# Editing a minibinder against a spider PDZ domain protein

The target is a PDZ domain-containing protein from Nephilidae, possibly a single domain of it. The binder is an 84-residue minibinder.

Target sequence: MSAKCIWVQLNGPPWGFRMKEEIKGDGASLVVSRVNSKGREQGLKEGDRVLSVNGQPTAEMTHADAQRVIRESSSGIELQIERYSI

Starting binder: GRSVGVAVKGGVVRISRSATPAARRRLRRLLNFFRASFTNATPEERARTRRILERAAARASGANREIIEAVIRAPKFSFEESRQ

In silico complex, binder last:
Amino acid sequence: MSAKCIWVQLNGPPWGFRMKEEIKGDGASLVVSRVNSKGREQGLKEGDRVLSVNGQPTAEMTHADAQRVIRESSSGIELQIERYSI
Amino acid sequence: GRSVGVAVKGGVVRISRSATPAARRRLRRLLNFFRASFTNATPEERARTRRILERAAARASGANREIIEAVIRAPKFSFEESRQ
Repeated sequence: MSAKCIWVQLNGPPWGFRMKEEIKGDGASLVVSRVNSKGREQGLKEGDRVLSVNGQPTAEMTHADAQRVIRESSSGIELQIERYSI
Repeated sequence: GRSVGVAVKGGVVRISRSATPAARRRLRRLLNFFRASFTNATPEERARTRRILERAAARASGANREIIEAVIRAPKFSFEESRQ
């Protein structure tokens, strides 16, 4: 089992993915829940845990704040994600 | 101003037993961000993560800033959770 930190550039709306909040014993995480072909071509996969959006850690924002940042972007955004593989 | 009871000793973040549940959750989330960002990271990726946290600290104030600054100063990524 290993985790990777990956930087994903998304080129503009429509973004090609949706997020959901996943709750575990130590808190909530933002997780990529759906990815269409555009999102996959740009490097996203379902299950990716979103660590930062345009250089702002999701750890310091609410789920709603993270969605707002993405929604208000009119150009590309950069996501930092954590991906597990076994 | 300082009010959250967060300190760094021996490279480990310690949080006061009297800290609020919200402050503890925020610390935990930031330490997890730091650990996840550094796991299997290149030196360049680590530097990028430090800049992200430094900018976050610059935007924050009060207890939130104190928590972020403690995370930045914790070179071992270790944190002490409440004892069982």

The site spans strands carrying target W7, L51, E78 and Q80, and a loop running from target G55 to M61. From binder helix 1, F33 rests on target L51, P57 and Q80, while R29 reaches the loop backbone. From binder helix 2, I52 lies across target W7, G55 and P57, and R48 meets target W7 and E78.

All structures and binding effects here are computed, and none is measured. Each mutant is made from, and compared with, the best binder so far, called the working design. Residues belong to the binder unless marked as the target's.

## R29L + N32T + I52K

With R29L + N32T + I52K, predicted binding weakens sharply, and no reliable bound structure emerges. Leucine cannot replace the hydrogen bond from R29 to the backbone of target T58, and K52 brings a charge to the largely nonpolar patch at target W7 and P57. Either could matter more than the edit at N32, which only grazes target D26.

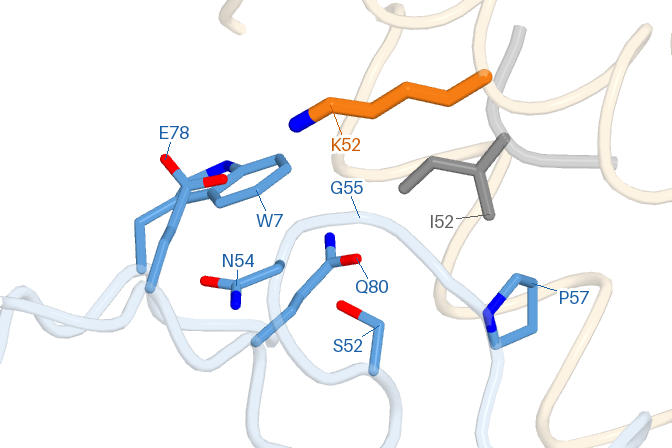
I52K near target W7, G55 and P57, with the old side chain gray, the new one orange and target residues blue. Here and below, any dashes link polar atoms that lie close in one sampled model; the text goes by what most predictions agree on, which may be fewer bonds.

## S37Y + R48N

Where S37Y + R48N is introduced, predicted affinity falls steeply, leaving the binder's placement uncertain. Asparagine is short and neutral, so it cannot keep the salt bridge from R48 to target E78. Tyrosine may also crowd the spot where the small S37 hydrogen-bonds to target Q80.

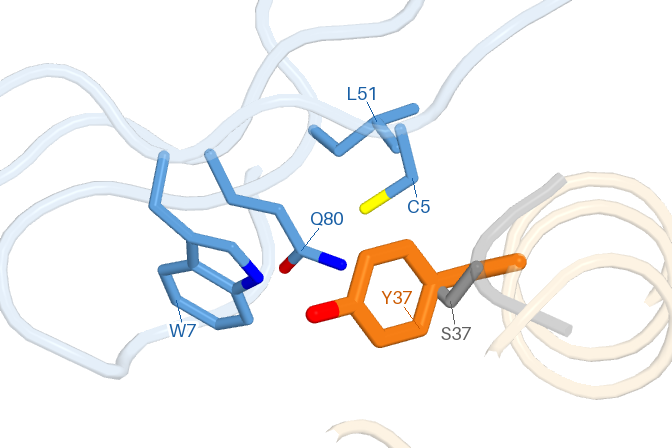
S37Y, overlaid on the earlier pose, near target C5, W7, L51 and Q80.

## R29V + R35H + T39W

Once R29V + R35H + T39W is made, the binder is expected to grip far more loosely than the working design. R35 and T39 only brush target E82 and A3, respectively, so the loss of R29's hydrogen bond is a natural suspect. Without a dependable pose, however, the bulky W39 cannot be ruled out.

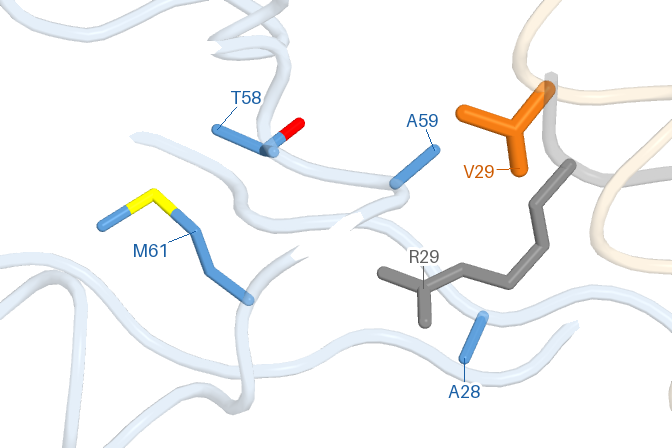
R29V near target A28, T58, A59 and M61.

## S37A + N64R

Carrying S37A + N64R, the binder is improved in predicted binding and becomes the working design. Position 64 in helix 3, previously without a lasting contact, now forms a salt bridge to target E60, which also pairs with R26 and packs against L30. A37 gives up serine's hydrogen bond and sits lightly by target C5, L51 and Q80, while T49 takes over bonding to target Q80. Better charge pairing plausibly helps, although the effects of the edits cannot be separated.

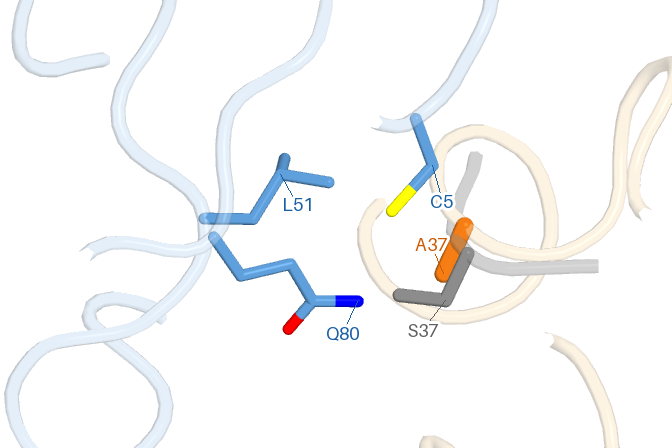
S37A near target C5, L51 and Q80.

## R29D + F33M + R48M

In this mutant, R29D + F33M + R48M is predicted to render the binder far less sticky, with no settled pose. In the working design, R29 hydrogen-bonds to the backbone of target A28, T58 and A59, and aspartate lacks the donor groups to do so. The methionines remove an aromatic ring from target L51 and P57 and a positive partner from target E78.

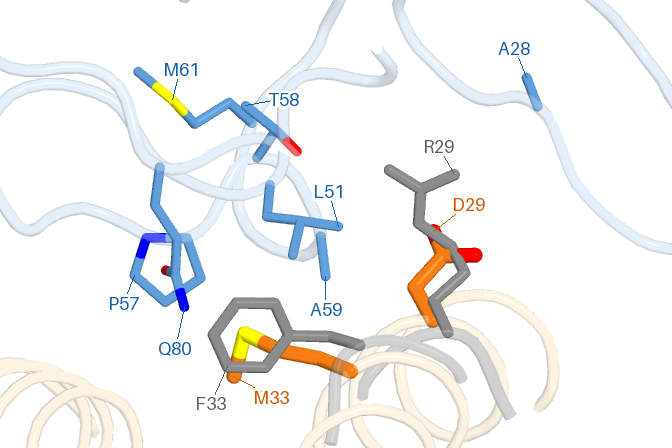
F33M and R29D, overlaid on the earlier pose, near target A28, L51, P57, T58 and A59.

## R28G + A37E + R48E

For R28G + A37E + R48E, predicted binding is far down, and the complex is poorly defined. E48 likely repels target E78, and E37 puts a charge where alanine sits beside target L51. Glycine removes the side chain resting on target D26 and may loosen helix 1.

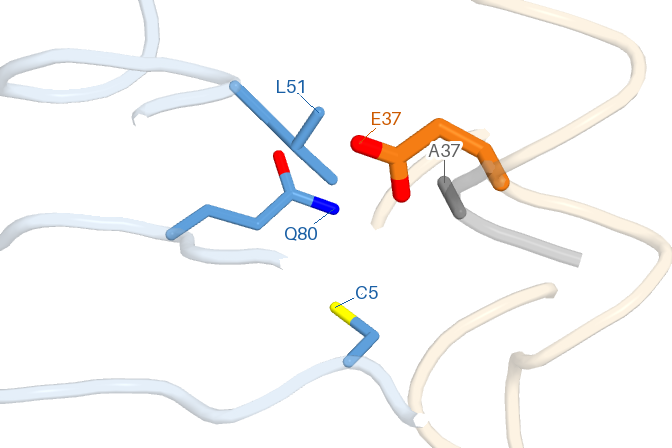
A37E, overlaid on the earlier pose, near target C5, L51 and Q80.

## A47K + R48E + R59K

With A47K + R48E + R59K, computed binding weakens greatly, and no convincing pose remains. A47 has no stable contact and R59 merely skims the target loop, which points to the charge reversal facing target E78 as the likeliest cause.

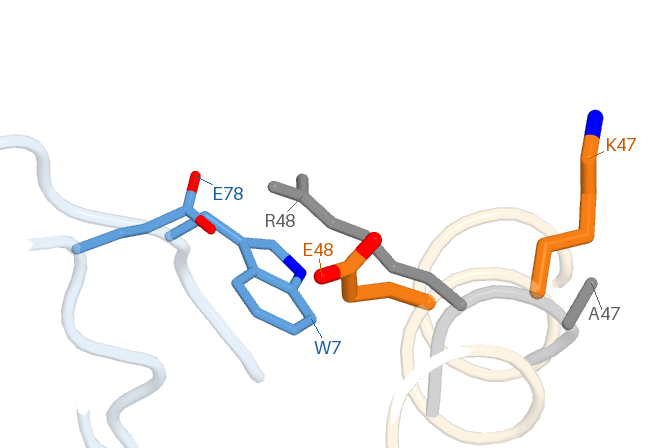
R48E and A47K, overlaid on the earlier pose, with target W7 and E78.

## V12R + S18R + A23D

Where V12R + S18R + A23D is introduced, predicted affinity climbs, and all three edits join the working design. None of these positions holds a target contact before or after. Elsewhere, R35 loses a salt bridge to target E82 and A56 stops packing against target P57, so the contacts do not explain the gain.

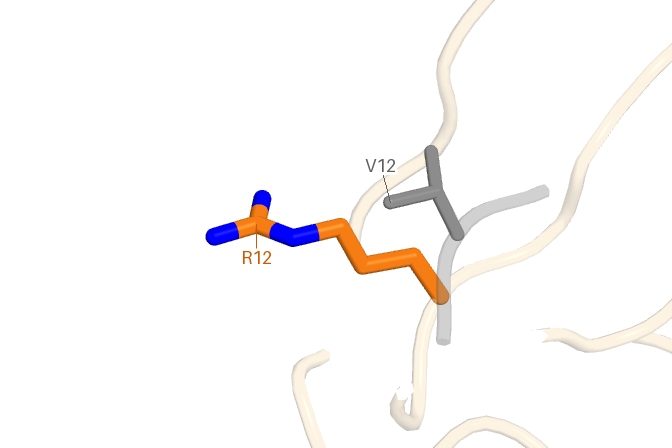
V12R, with no target residue close enough to draw.

## E45D + R59K + R64P

Once E45D + R59K + R64P is made, the binder is expected to grip more loosely. D45 turns a faint contact with target W7 into a hydrogen bond, A56 regains target P57, and position 59 stays unengaged. Proline, however, removes the R64 salt bridge to target E60 and may distort helix 3, costs that seem to outweigh those gains.

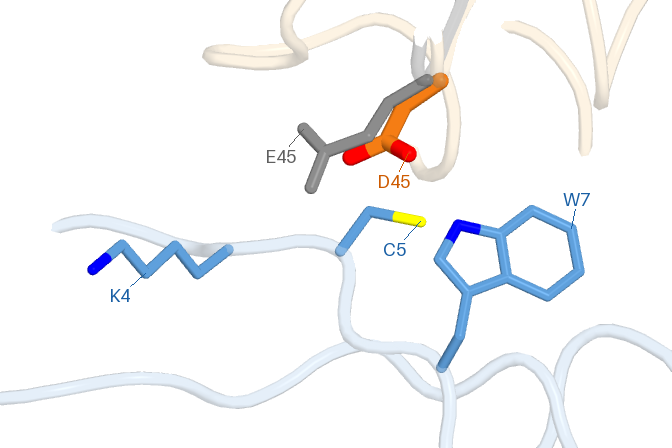
E45D near target K4, C5 and W7.

## R28K + L53F

Carrying R28K + L53F, the binder is severely impaired in predicted binding and cannot be placed reliably. R28 only grazes target D26, as L53 does target P57, so the old contacts explain little. The larger phenylalanine might disturb the seating of helix 2.

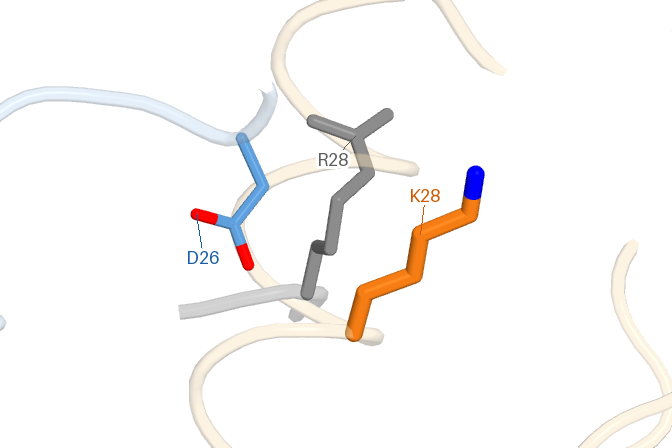
R28K near target D26.

## V13P + E66R + S78E

In this mutant, V13P + E66R + S78E is predicted to render the binder less sticky. Neither the old nor the new residues engage the target, so any cause is probably indirect. Proline lacks a backbone NH and may weaken binder strand 2.

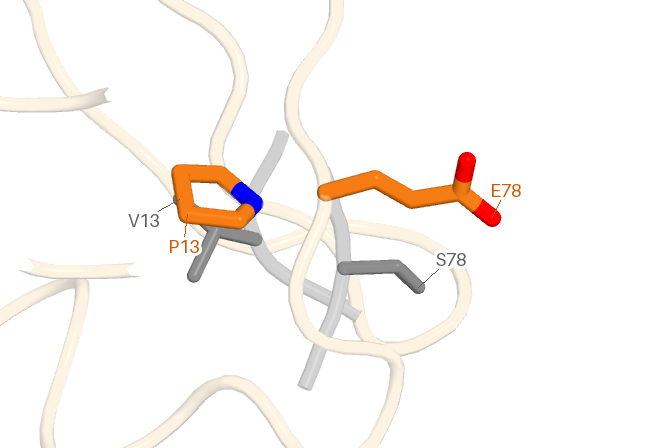
V13P and S78E, with no target residue close enough to draw.

## R14V + R24K + F79I

For R14V + R24K + F79I, predicted binding is down. These positions lack persistent target contacts in either version, and the interface offers no explanation.

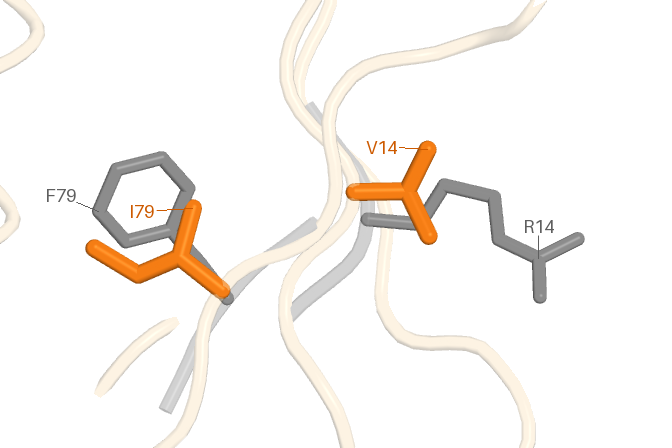
R14V and F79I, with no target residue close enough to draw.

## F33N + E45D + R48A

With F33N + E45D + R48A, modelled binding weakens sharply. N33 keeps target L51 but loses target P57, while A48 still touches target W7 but cannot pair with target E78. Contacts from L30, A36 and N40 also disappear. New ones evidently fail to compensate: D45 engages target C5 and W7, F34 settles on target L51 and P57, and R29 bonds to the backbone of target M61.

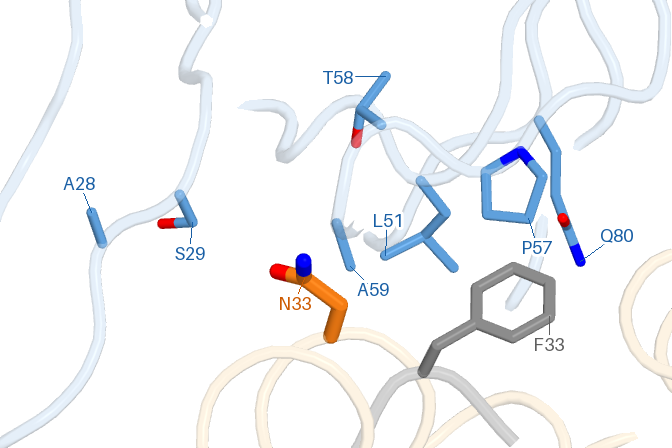
F33N near target L51, P57 and Q80.

## R14V + F34K + E66R

Where R14V + F34K + E66R is introduced, predicted affinity climbs, and this mutant becomes the working design. No edited position has a stable target contact before or after, but A56 again packs against target P57, suggesting an indirect adjustment. R14V and E66R each appear in an earlier mutant predicted to be weaker, so a group's outcome is no verdict on each member.

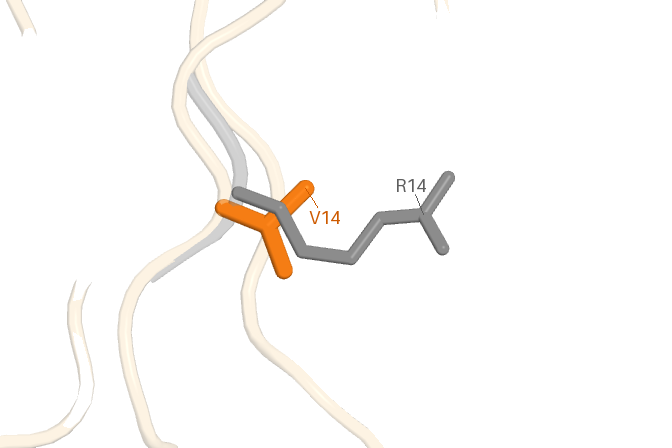
R14V, with no target residue close enough to draw.

## A37T + R48F + T49V

Once A37T + R48F + T49V is made, the binder is expected to grip far more loosely, with no trustworthy pose. Phenylalanine could in principle lie against target W7, but offers no charge to target E78. Valine lacks the hydroxyl that suits T49 to bonding with target Q80, and the branched T37 may fit less easily than alanine.

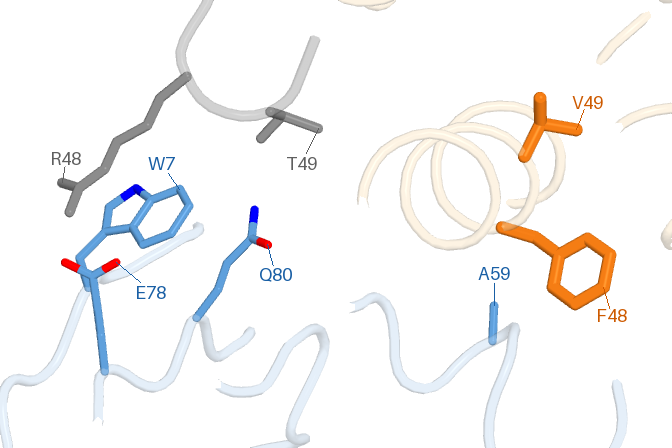
R48F and T49V, overlaid on the earlier pose, near target W7, E78 and Q80.

## A37E + R48E + R64D

Carrying A37E + R48E + R64D, the binder is greatly impaired in predicted binding, and its position is unresolved. Acids replace the arginines paired with target E78 and E60, probably turning attraction into repulsion. E37 adds further charge and bulk near target L51.

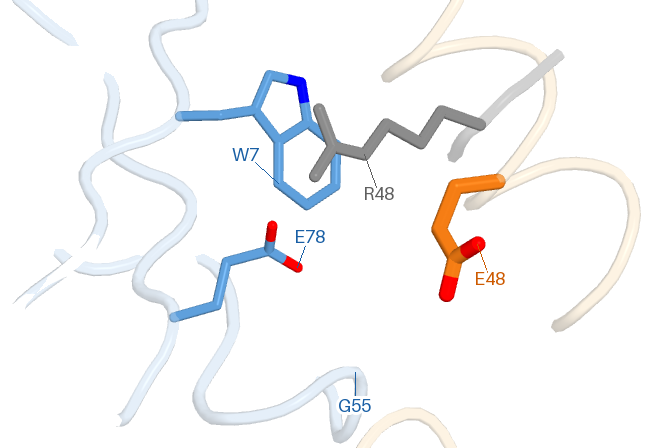
R48E, overlaid on the earlier pose, near target W7, G55 and E78.

## N40W + E45W + I52Y

In this mutant, N40W + E45W + I52Y is predicted to render the binder far less sticky, without a clear bound arrangement. Tryptophans replace N40, which hydrogen-bonds to the backbone of target A3, and E45, which now forms a salt bridge with target K4. Tyrosine may be too large for isoleucine's place against target W7, G55 and P57.

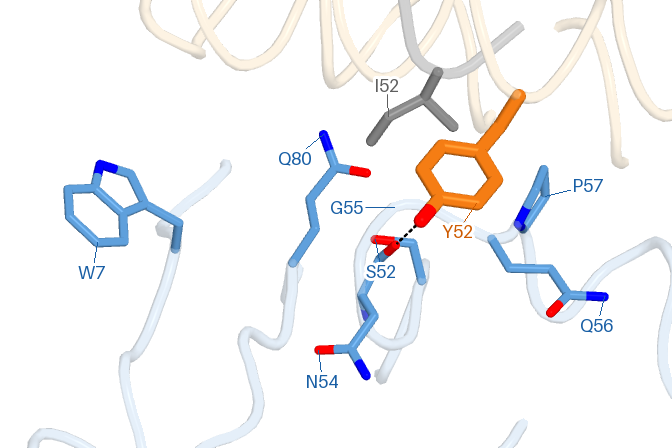
I52Y near target W7, G55 and P57.

## V12R + R14V + S18R + A23D + F34K + S37A + N64R + E66R

The best design overall carries these eight edits. It is predicted to bind far better than the starting binder, through a confidently modelled interface.

Final binder: GRSVGVAVKGGRVVISRRATPADRRRLRRLLNFKRAAFTNATPEERARTRRILERAAARASGARRRIIEAVIRAPKFSFEESRQ

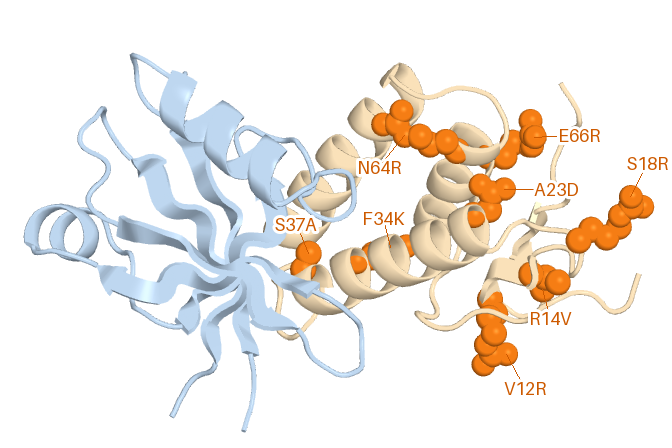
The final complex, with the target pale blue, the binder pale orange and side chains that differ from the start as orange spheres.

## What this target wants from a binder

The predictions favor a nonpolar center: aromatic F33 over target L51 and P57, aliphatic I52 against target W7, G55 and P57, and small alanines at 36, 37 and 56. Around it they favor complementary charges, with R48 lying on target W7 and pairing with target E78, R26 and R64 facing target E60, and E45 facing target K4. Hydrogen bonds from R29 and N40 to the target backbone, and from T49 to target Q80, complete the rim.

The most consistent warning concerns R48: every mutant replacing it is predicted to be far weaker, although none changes it alone. With the same caveat, the predictions disfavor replacing R29, F33 or I52, enlarging position 37, and placing acids opposite the target's glutamates. Edits outside the interface can move predicted binding either way, so each combination needs its own evaluation.